Researcher: The target is the ribosomal processing cysteine protease Prp from Mahella, possibly one domain of it, and the binder is an antibody Fv.
Target sequence: MISVKFYKAENGSIKGFSIEGHANYGDEGGDIVCAAVSMVAQTTALSLQELLNIPIQLEMDKGNMICFLPDEYGRTQDDAQLLLRAMELGLKNIEQGYKGNIRIIEEGV
Starting design, VH then VL, each chain numbered sequentially: VH: QVQLQQPGTELVKPGASVKLSCKASGYTSTLYSFHWVKQRPGQGLEWIGHIIPEFDRTNYNEKFKRMATLTVDKSSSTAYMQLSSLTSEDSAVYYCARQRLRRLNYIEYWGQGTSVTVSS VL: EIQMTQTTSSLSASLGDRVTISCRASQDIRKRLNWYQQKPDGTVKLLIYYANNLKSGVPSRFSGSGSGTDYSLTISNLEQEDIATYFCQQNYSSRRTFGGGTKLEIK

Co-folded model of the target and the binder:
Amino acid sequence: MISVKFYKAENGSIKGFSIEGHANYGDEGGDIVCAAVSMVAQTTALSLQELLNIPIQLEMDKGNMICFLPDEYGRTQDDAQLLLRAMELGLKNIEQGYKGNIRIIEEGV
Amino acid sequence: QVQLQQPGTELVKPGASVKLSCKASGYTSTLYSFHWVKQRPGQGLEWIGHIIPEFDRTNYNEKFKRMATLTVDKSSSTAYMQLSSLTSEDSAVYYCARQRLRRLNYIEYWGQGTSVTVSS
Amino acid sequence: EIQMTQTTSSLSASLGDRVTISCRASQDIRKRLNWYQQKPDGTVKLLIYYANNLKSGVPSRFSGSGSGTDYSLTISNLEQEDIATYFCQQNYSSRRTFGGGTKLEIK
């Protein structure tokens, strides 16, 4: 099972996320969910870093991922939130179709 | 104002094991990792690995994977590194360091190090 | 693994001087490069992160620059307390690596 956490401030803004765990490679559905989650998360982190020039706080290892926005990153705040909300939307859609393979958790920070 | 307390010295015989401790104090965050770094006398810094207790995950430098084991006692905020099958090449200062998961771009707080001497 | 090279192992300078310490990575590390100061007593302190961001509480006479494979730490107006060994460290790979260090001595 893949565990996804979104870390949110009291006002609902997404401050970061983590992706931990994995489905067994070779299991039907598990490979698909693992690949889909990886692509959505990595595309989001890459977009924050390369398209918005945000010095994100990032740790990645074999599909596991921890990403946080810095405390201040200028005028790109709305764009960063759009990308993060798109990530959340996409992963929730995957969760609906694969409930045994992925779980999404919201955590206050 | 996180402080990391490490024992000053350890004397160990070749072939033996040692368990190094690193106690964190002044700490309020729940999302953190501990890093361990080796420094031989007159040499540079060498990363051993880190442990992320929130996710029960450890990552090791391949060079140390067969001899080092990282654990954390969350209730005492104490990180441990066990080193096994020690040789004279393992005589070094071993630093623990702590990183907040919201500050992943750098290793923030460093202990003073434990000097391990492996004597034949 | 990503090798970090500091070609200058030792450097002597006078109080008030401006010095630059170089660091080269074996591949593009996309500015994920930190600078640490190790005092003679072994105390290690972060100075610069993400190539050019000054850590809170570090004097402004320290600065970092670089991109790709080539990075540098500049210390302007050297003070006695700057006697230390300076290490670069890449944070691009999960397996962190350090440069060999540059020992700074003041004449």
């Amino acid at each position: 099972m893949i565990s996804v956490k979104f870390y949110k401030a009291e006002n609902g803004s997404i401050k970061g996320f983590s992706i931990e765990g994995h489905a067994n490679y070779g299991d039907e559905g598990g490979d698909i969910v693992c690949a889909a989650v990886s692509m959505v998360a990595q595309t989001t982190a890459l977009s924050l870093q390369e398209l918005l020039n945000i010095p994100i706080q990032l740790e990645m290892d074999k599909g596991n991922m921890i990403c946080f926005l810095p405390d201040e990153y200028g005028r790109t705040q709305d764009d960063a939130q759009l990308l993060l909300r798109a990530m959340e939307l996409g992963l929730k859609n995957i969760e609906q179709g694969y409930k045994g393979n992925i779980r999404i958790i919201e955590e206050g920070v | 104002q996180v402080q990391l307390q490490q024992p000053g010295t350890e004397l160990v015989k070749p072939g033996a094991s040692v368990k190094l401790s690193c106690k964190a104090s002044g700490y309020t965050s729940t999302l953190y990792s501990f890093h361990w770094v080796k420094q031989r006398p007159g040499q540079g810094l060498e990363w051993i690995g880190h442990i992320i207790p929130e996710f029960d995950r450890t990552n090791y430098n391949e060079k140390f994977k067969r001899m080092a084991t990282l654990t954390v006692d969350k209730s005492s905020s104490t990180a441990y590194m066990q080193l096994s099958s020690l040789t004279s090449e393992d005589s070094a200062v071993y630093y623990c360091a702590r990183q907040r998961l919201r500050r992943l771009n750098y290793i923030e707080y460093w202990g003073q190090g434990t000097s391990v001497t492996v004597s034949s | 693994e990503i090798q970090m090279t500091q070609t200058t192992s030792s450097l002597s300078a006078s109080l008030g001087d401006r010095v630059t310490i170089s660091c080269r990575a074996s591949q593009d590390i996309r500015k994920r490069l930190n600078w640490y100061q190790q005092k003679p007593d072994g105390t290690v302190k972060l100075l610069i992160y993400y190539a050019n961001n000054l850590k809170s509480g570090v004097p402004s006479r320290f600065s970092g620059s670089g991109s790709g494979t080539d990075y540098s730490l500049t210390i302007s107006n050297l003070e006695q307390e700057d006697i230390a060994t300076y290490f670069c460290q890449q944070n691009y790979s999960s397996r962190r690596t350090f440069g060999g260090g540059t020992k700074l001595e003041i004449k």
All structures and binding outcomes here are computed from predicted interfaces, and none has been measured. First, F55D in CDR-H2 of VH. Does it favour binding or disfavour it?

Modeller: It is predicted to disfavour binding, strongly. In the starting design, VH F55 packs against the target's S18, E20 and I66. With aspartate there, the model no longer settles on a placement for the residue. A likely reason is that a small, charged side chain gives I66 no greasy partner and brings a negative charge towards E20. The starting design remains the working design.

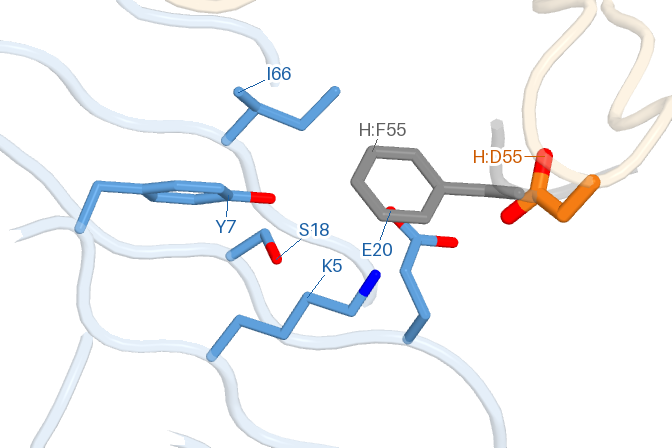
Close-up of VH F55D laid onto the earlier design's pose, with the old side chain gray, the new one orange and the target's K5, Y7, S18, E20 and I66 blue. The close-ups each come from a single predicted structure, whose polar contacts are dashed; only those that persist from model to model count as bonds in the text.

Researcher: Next, R103L/L104N, both in CDR-H3 of VH. In short, what is the expected effect on binding?

Modeller: Expected to diminish it by a wide margin. VH R103 forms a salt bridge with the target's D71. Its neighbour L104 packs on Q57, L58, E59 and I66, and its backbone hydrogen-bonds to Q57. Neither replacement is placed with confidence. Leucine cannot pair with D71's charge, and asparagine is smaller and more polar than the leucine it replaces, so either change could hurt. The pair was tested together, so the blame can't be divided. The working design is unchanged.

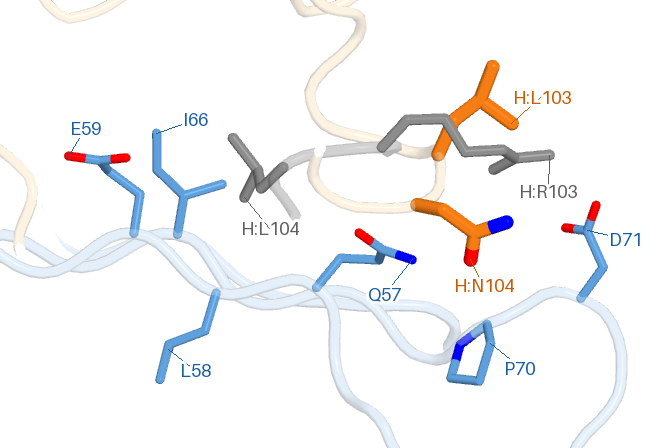
Close-up of VH R103L/L104N laid onto the earlier design's pose, with the target's Q57, L58, E59, I66, P70 and D71.

Researcher: Turning to CDR-L3 of VL, could S94G/R96Y cost the binder some of its grip on the target?

Modeller: Yes, the grip is predicted to loosen badly. VL R96 makes a salt bridge with the target's E59, while S94 only grazes E59, M60 and D61. After the substitutions, neither residue has a reliable position. Tyrosine carries no positive charge to answer E59, which may be the larger loss, though S94G came along with it and could contribute. Both substitutions are dropped.

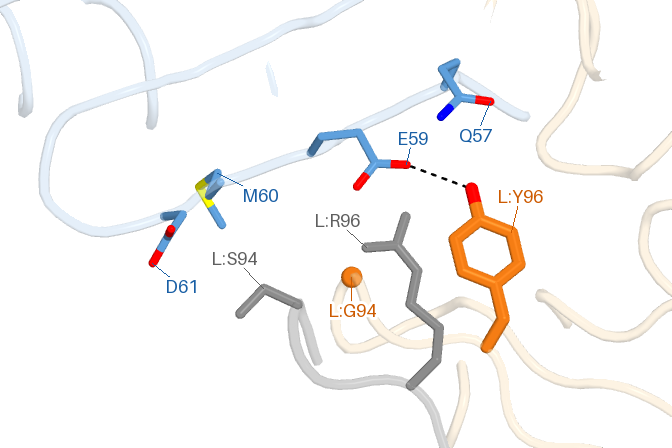
Close-up of VL S94G/R96Y, with the target's Q57, E59, M60 and D61.

Researcher: Back to CDR-H2 of VH, with R57Y. Does that favour binding or disfavour it?

Modeller: It is predicted to favour binding. VH R57 has a salt bridge with the target's E20 and packs on N64. Tyrosine gives up the salt bridge but lies against E59, D61, N64 and I66. The probable gain is a broad aromatic surface that touches more of the target than the arginine did. It isn't free: VH E54 also loses its salt bridge with K5 in this model. R57Y is carried forward, so the working design now has Y57.

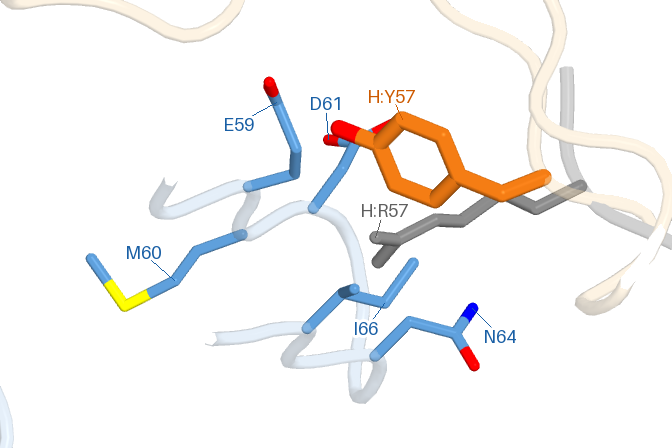
Close-up of VH R57Y, with the old binder laid onto the new pose and the target's E59, M60, D61, N64 and I66.

Researcher: On that design, S94V in CDR-L3 of VL. What effect on binding is expected?

Modeller: Binding is expected to diminish. In the working design, the side chain of VL S94 hydrogen-bonds to the target's E59 and to the backbone of M60. Valine still packs on E59 but makes neither bond, because its side chain has no polar group. New hydrogen bonds appear elsewhere, including one from VH H50 to E59, yet they don't seem to make up the difference. S94 stays.

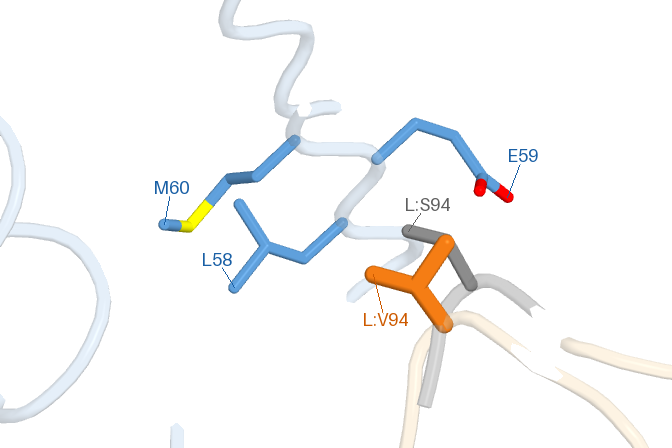
Close-up of VL S94V, with the target's L58, E59 and M60.

Researcher: And R102Y, in CDR-H3 of VH? Could it cost the binder some grip?

Modeller: Yes, a looser grip is predicted. VH R102 has a salt bridge and a backbone-to-backbone hydrogen bond with the target's D71, and it packs on D71 and V109. It also sits near K15, a like charge. Tyrosine packs on F68 and V109, but both links to D71 disappear. Losing them probably outweighs the new aromatic contact. R102 is kept.

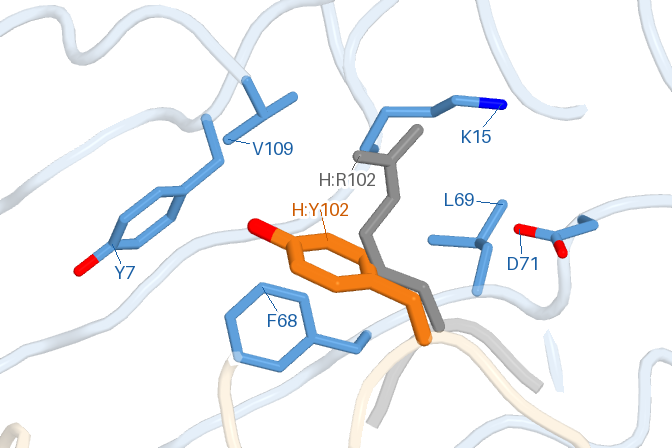
Close-up of VH R102Y, with the target's Y7, K15, F68, L69, D71 and V109.

Researcher: Take Y57H/N105S, one substitution in CDR-H2 and one in CDR-H3 of VH. Do they favour binding or disfavour it?

Modeller: Together they are predicted to disfavour it heavily. VH Y57 packs on the target's E59, D61, N64 and I66. VH N105 packs on Q57, and its side chain hydrogen-bonds to the backbone of I56. Neither new residue gets a dependable placement. Histidine and serine are both smaller than what they replace, so lost contact is a plausible cause, but the pair doesn't show which change matters more. The working design keeps Y57 and N105.

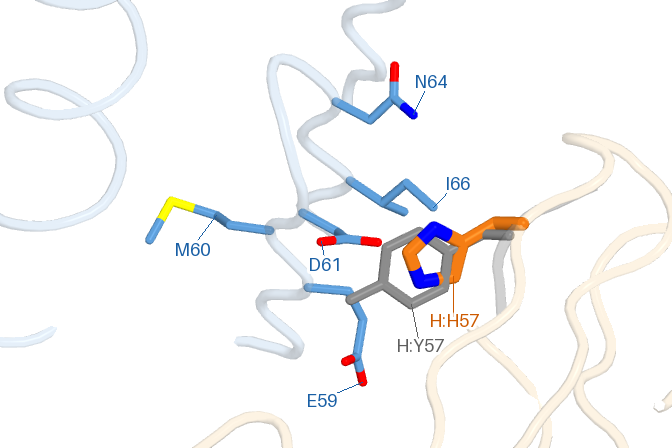
Close-up of VH Y57H, with the target's E59, M60, D61, N64 and I66.

Researcher: R102 again, this time as R102G in VH. What is the expected effect?

Modeller: Expected to diminish binding. The salt bridge and backbone hydrogen bond with the target's D71 go, as they did with tyrosine, and glycine merely brushes the surface from F68 to D71. With no side chain, it can neither pair with D71 nor pack on V109. Backbone hydrogen bonds from VH R100, L101 and R103 to Q57 are lost as well. R102 remains in place.

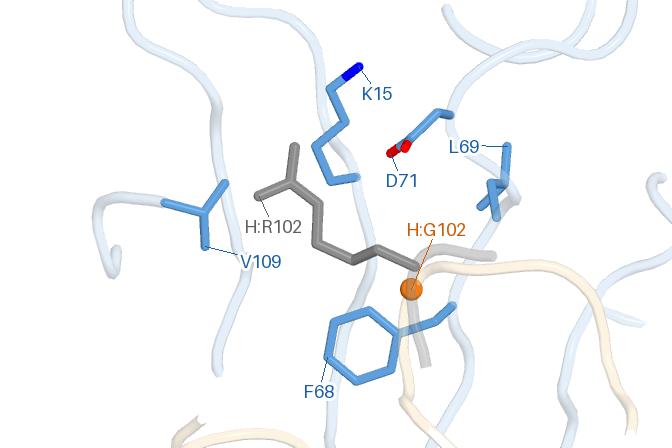
Close-up of VH R102G, with the target's K15, F68, L69, D71 and V109.

Researcher: What about N59D in CDR-H2 of VH? Could it weaken the hold on the target?

Modeller: Yes, and the predicted loss is large. VH N59 has only a marginal contact with the target's D61, and aspartate has no steady contact at all. Putting a negative charge near D61 invites repulsion, which may be why. Even so, such a slight contact doesn't fully account for so big a drop. N59 stays.

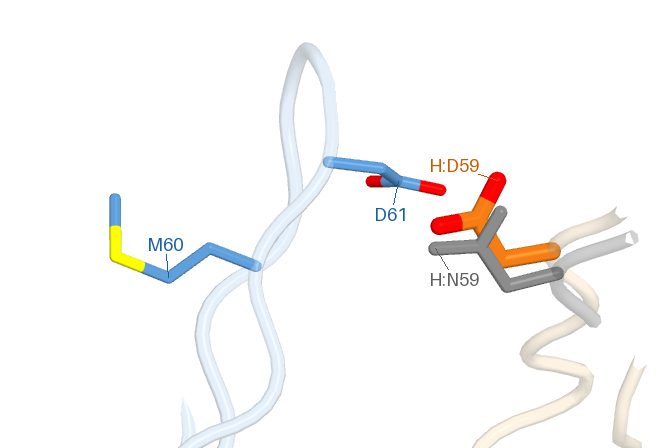
Close-up of VH N59D, with the target's M60 and D61.

Researcher: Then N59K/N105T, in CDR-H2 and CDR-H3 of VH. Favourable to binding, or not?

Modeller: Not favourable, according to the prediction. Lysine at VH 59 has the opposite charge to the target's D61, yet it finds no steady contact. Threonine at VH 105 still packs on Q57 but loses the side-chain hydrogen bond to the backbone of I56. That lost bond may contribute, though the two substitutions can't be separated. Neither is adopted.

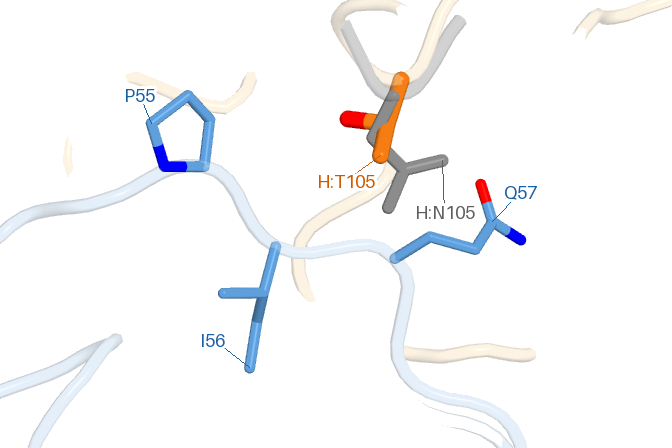
Close-up of VH N105T, with the target's P55, I56 and Q57.

Researcher: L31G, in CDR-H1 of VH. What should I expect for binding?

Modeller: A decrease is expected. VH L31 packs on the target's F68 in the working design, and glycine makes no steady contact with the target. Removing a greasy side chain from beside an aromatic ring is the simplest explanation. VH L101 also loses its packing on F68, so the effect reaches into CDR-H3. L31 is retained.

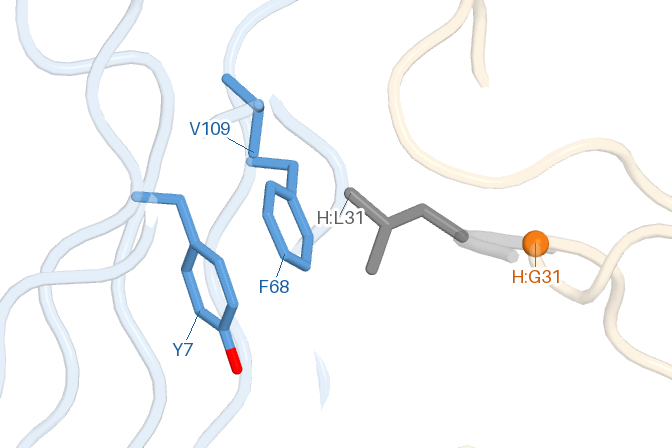
Close-up of VH L31G, with the target's Y7, F68 and V109.

Researcher: Now T30K/L104G, in CDR-H1 and CDR-H3 of VH. Do they cost the binder any grip?

Modeller: No, the grip is predicted to tighten. VH T30 has no steady contact, whereas K30 forms a salt bridge with the target's E107. At 104, leucine's packing on P55 and P70 and its backbone hydrogen bond to Q57 give way to glycine's faint contact. The new pairing of opposite charges is the clearest gain, but nothing here shows whether G104 helps or is just tolerated. Both substitutions enter the working design.

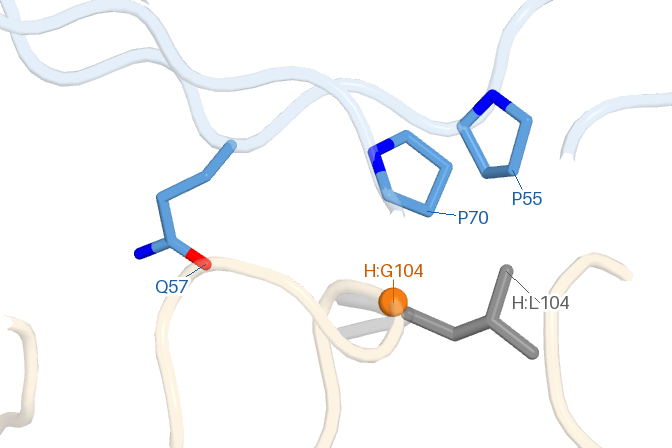
Close-up of VH L104G, with the target's P55, Q57 and P70.

Researcher: With those in place, R102L in VH. Does it favour binding or disfavour it?

Modeller: It is predicted to favour binding. Leucine gives up the salt bridge with the target's D71, but the backbone-to-backbone hydrogen bond there survives, which it did not with tyrosine or glycine. The side chain packs on F68 and V109, and the like charge near K15 is gone. Greasy contact with the D71 backbone link intact may be what suits this spot, although the surrounding loop has also changed since those earlier tests. The working design now carries L102.

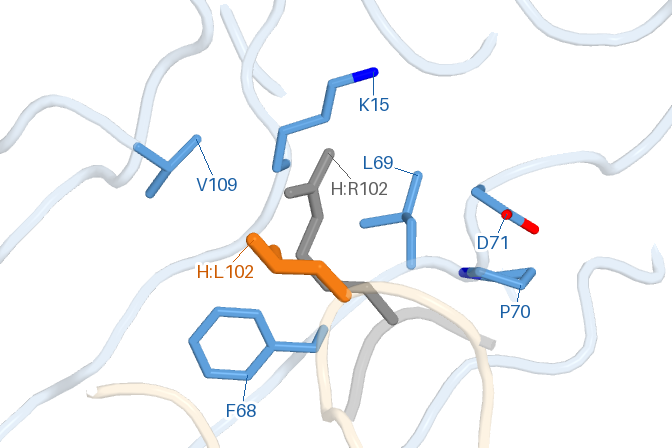
Close-up of VH R102L, with the target's K15, F68, L69, P70, D71 and V109.

Researcher: Q99G, also in CDR-H3 of VH. What is its expected effect on binding?

Modeller: A large reduction is expected. VH Q99 hydrogen-bonds to the target's Q57, and glycine has no side chain with which to replace that bond. Contacts further away suffer too: VH E54 loses its salt bridge with K5, and K30 no longer packs on E107. Q99 is kept.

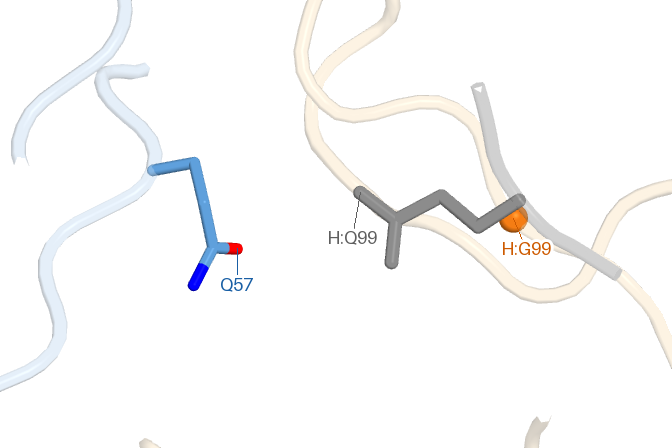
Close-up of VH Q99G, with the target's Q57.

Researcher: And L101Y in VH with Y50F in VL, from CDR-H3 and CDR-L2? Could that pair loosen the grip?

Modeller: Yes, considerably, by the prediction. The local contacts don't explain it. VH Y101 keeps the packing on the target's F68 and adds a hydrogen bond to Q57, while VL F50 still packs on P55 and gains N53. One hydrogen bond, from VH Y57 to E59, is lost, which seems too little to account for the drop. The pair is set aside.

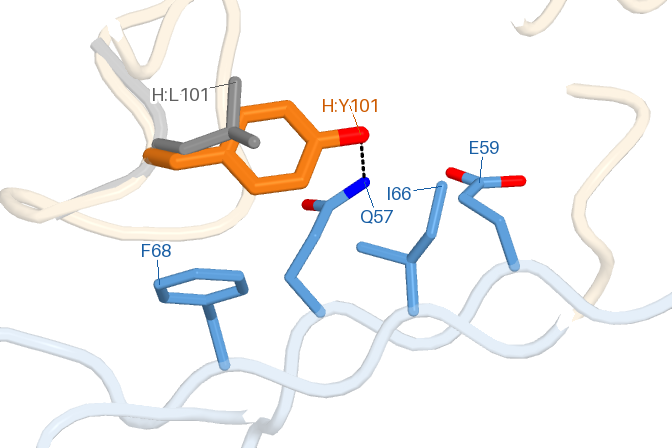
Close-up of VH L101Y, with the target's Q57, E59, I66 and F68.

Researcher: Which design stands as the overall best?

Modeller: The one completed by R102L. It differs from the start by T30K, R57Y, R102L and L104G, all in VH, and is predicted to bind far better than the starting design.
Final design, VH then VL: VH: QVQLQQPGTELVKPGASVKLSCKASGYTSKLYSFHWVKQRPGQGLEWIGHIIPEFDYTNYNEKFKRMATLTVDKSSSTAYMQLSSLTSEDSAVYYCARQRLLRGNYIEYWGQGTSVTVSS VL: EIQMTQTTSSLSASLGDRVTISCRASQDIRKRLNWYQQKPDGTVKLLIYYANNLKSGVPSRFSGSGSGTDYSLTISNLEQEDIATYFCQQNYSSRRTFGGGTKLEIK

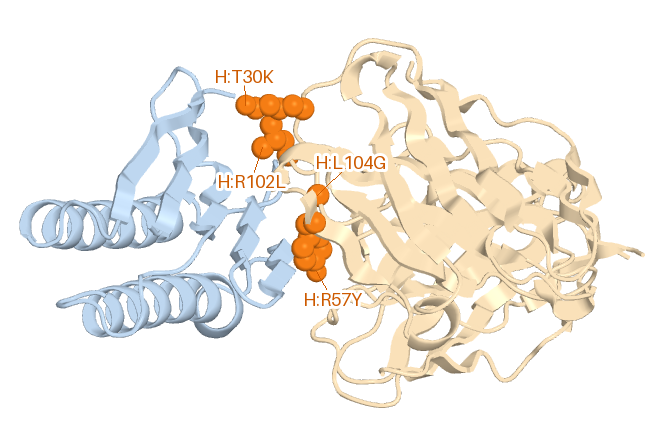
The whole final complex, with the target pale blue, the binder pale orange and the side chains that differ from the start shown as orange spheres.

Researcher: So what does this target want from a binder?

Modeller: The predictions favour greasy or aromatic side chains from VH over the target's Y7, I66, F68 and V109. F55 and L31 do this work, and replacing either weakens the predicted binding. Position 57 favours tyrosine over arginine. Position 102 favours leucine in the final setting, while tyrosine and glycine fell short in an earlier one.

Around that patch, charges should be matched. K30 in VH answers E107, R103 in VH answers D71, and in VL, R96 answers E59 and R30 answers E50. The evidence for K30, R103 and R96 comes from paired substitutions, and R30 was never varied. Extra negative charge looks risky near E20 and D61, as F55D and N59D suggest.

Polar side chains matter at the target's middle strand and the loop before it. VH Q99 should keep its reach to Q57, and VL S94 is better left able to hydrogen-bond than made greasy. VH N105 is also best kept, though both of its replacements were tested alongside another change.

Avoid trimming contact residues to glycine by default: it hurts at VH 31, 99 and 102. G104 is the exception, accepted together with K30, so its own value is unknown. Finally, L101Y/Y50F is a caution that keeping the visible contacts does not guarantee a good prediction.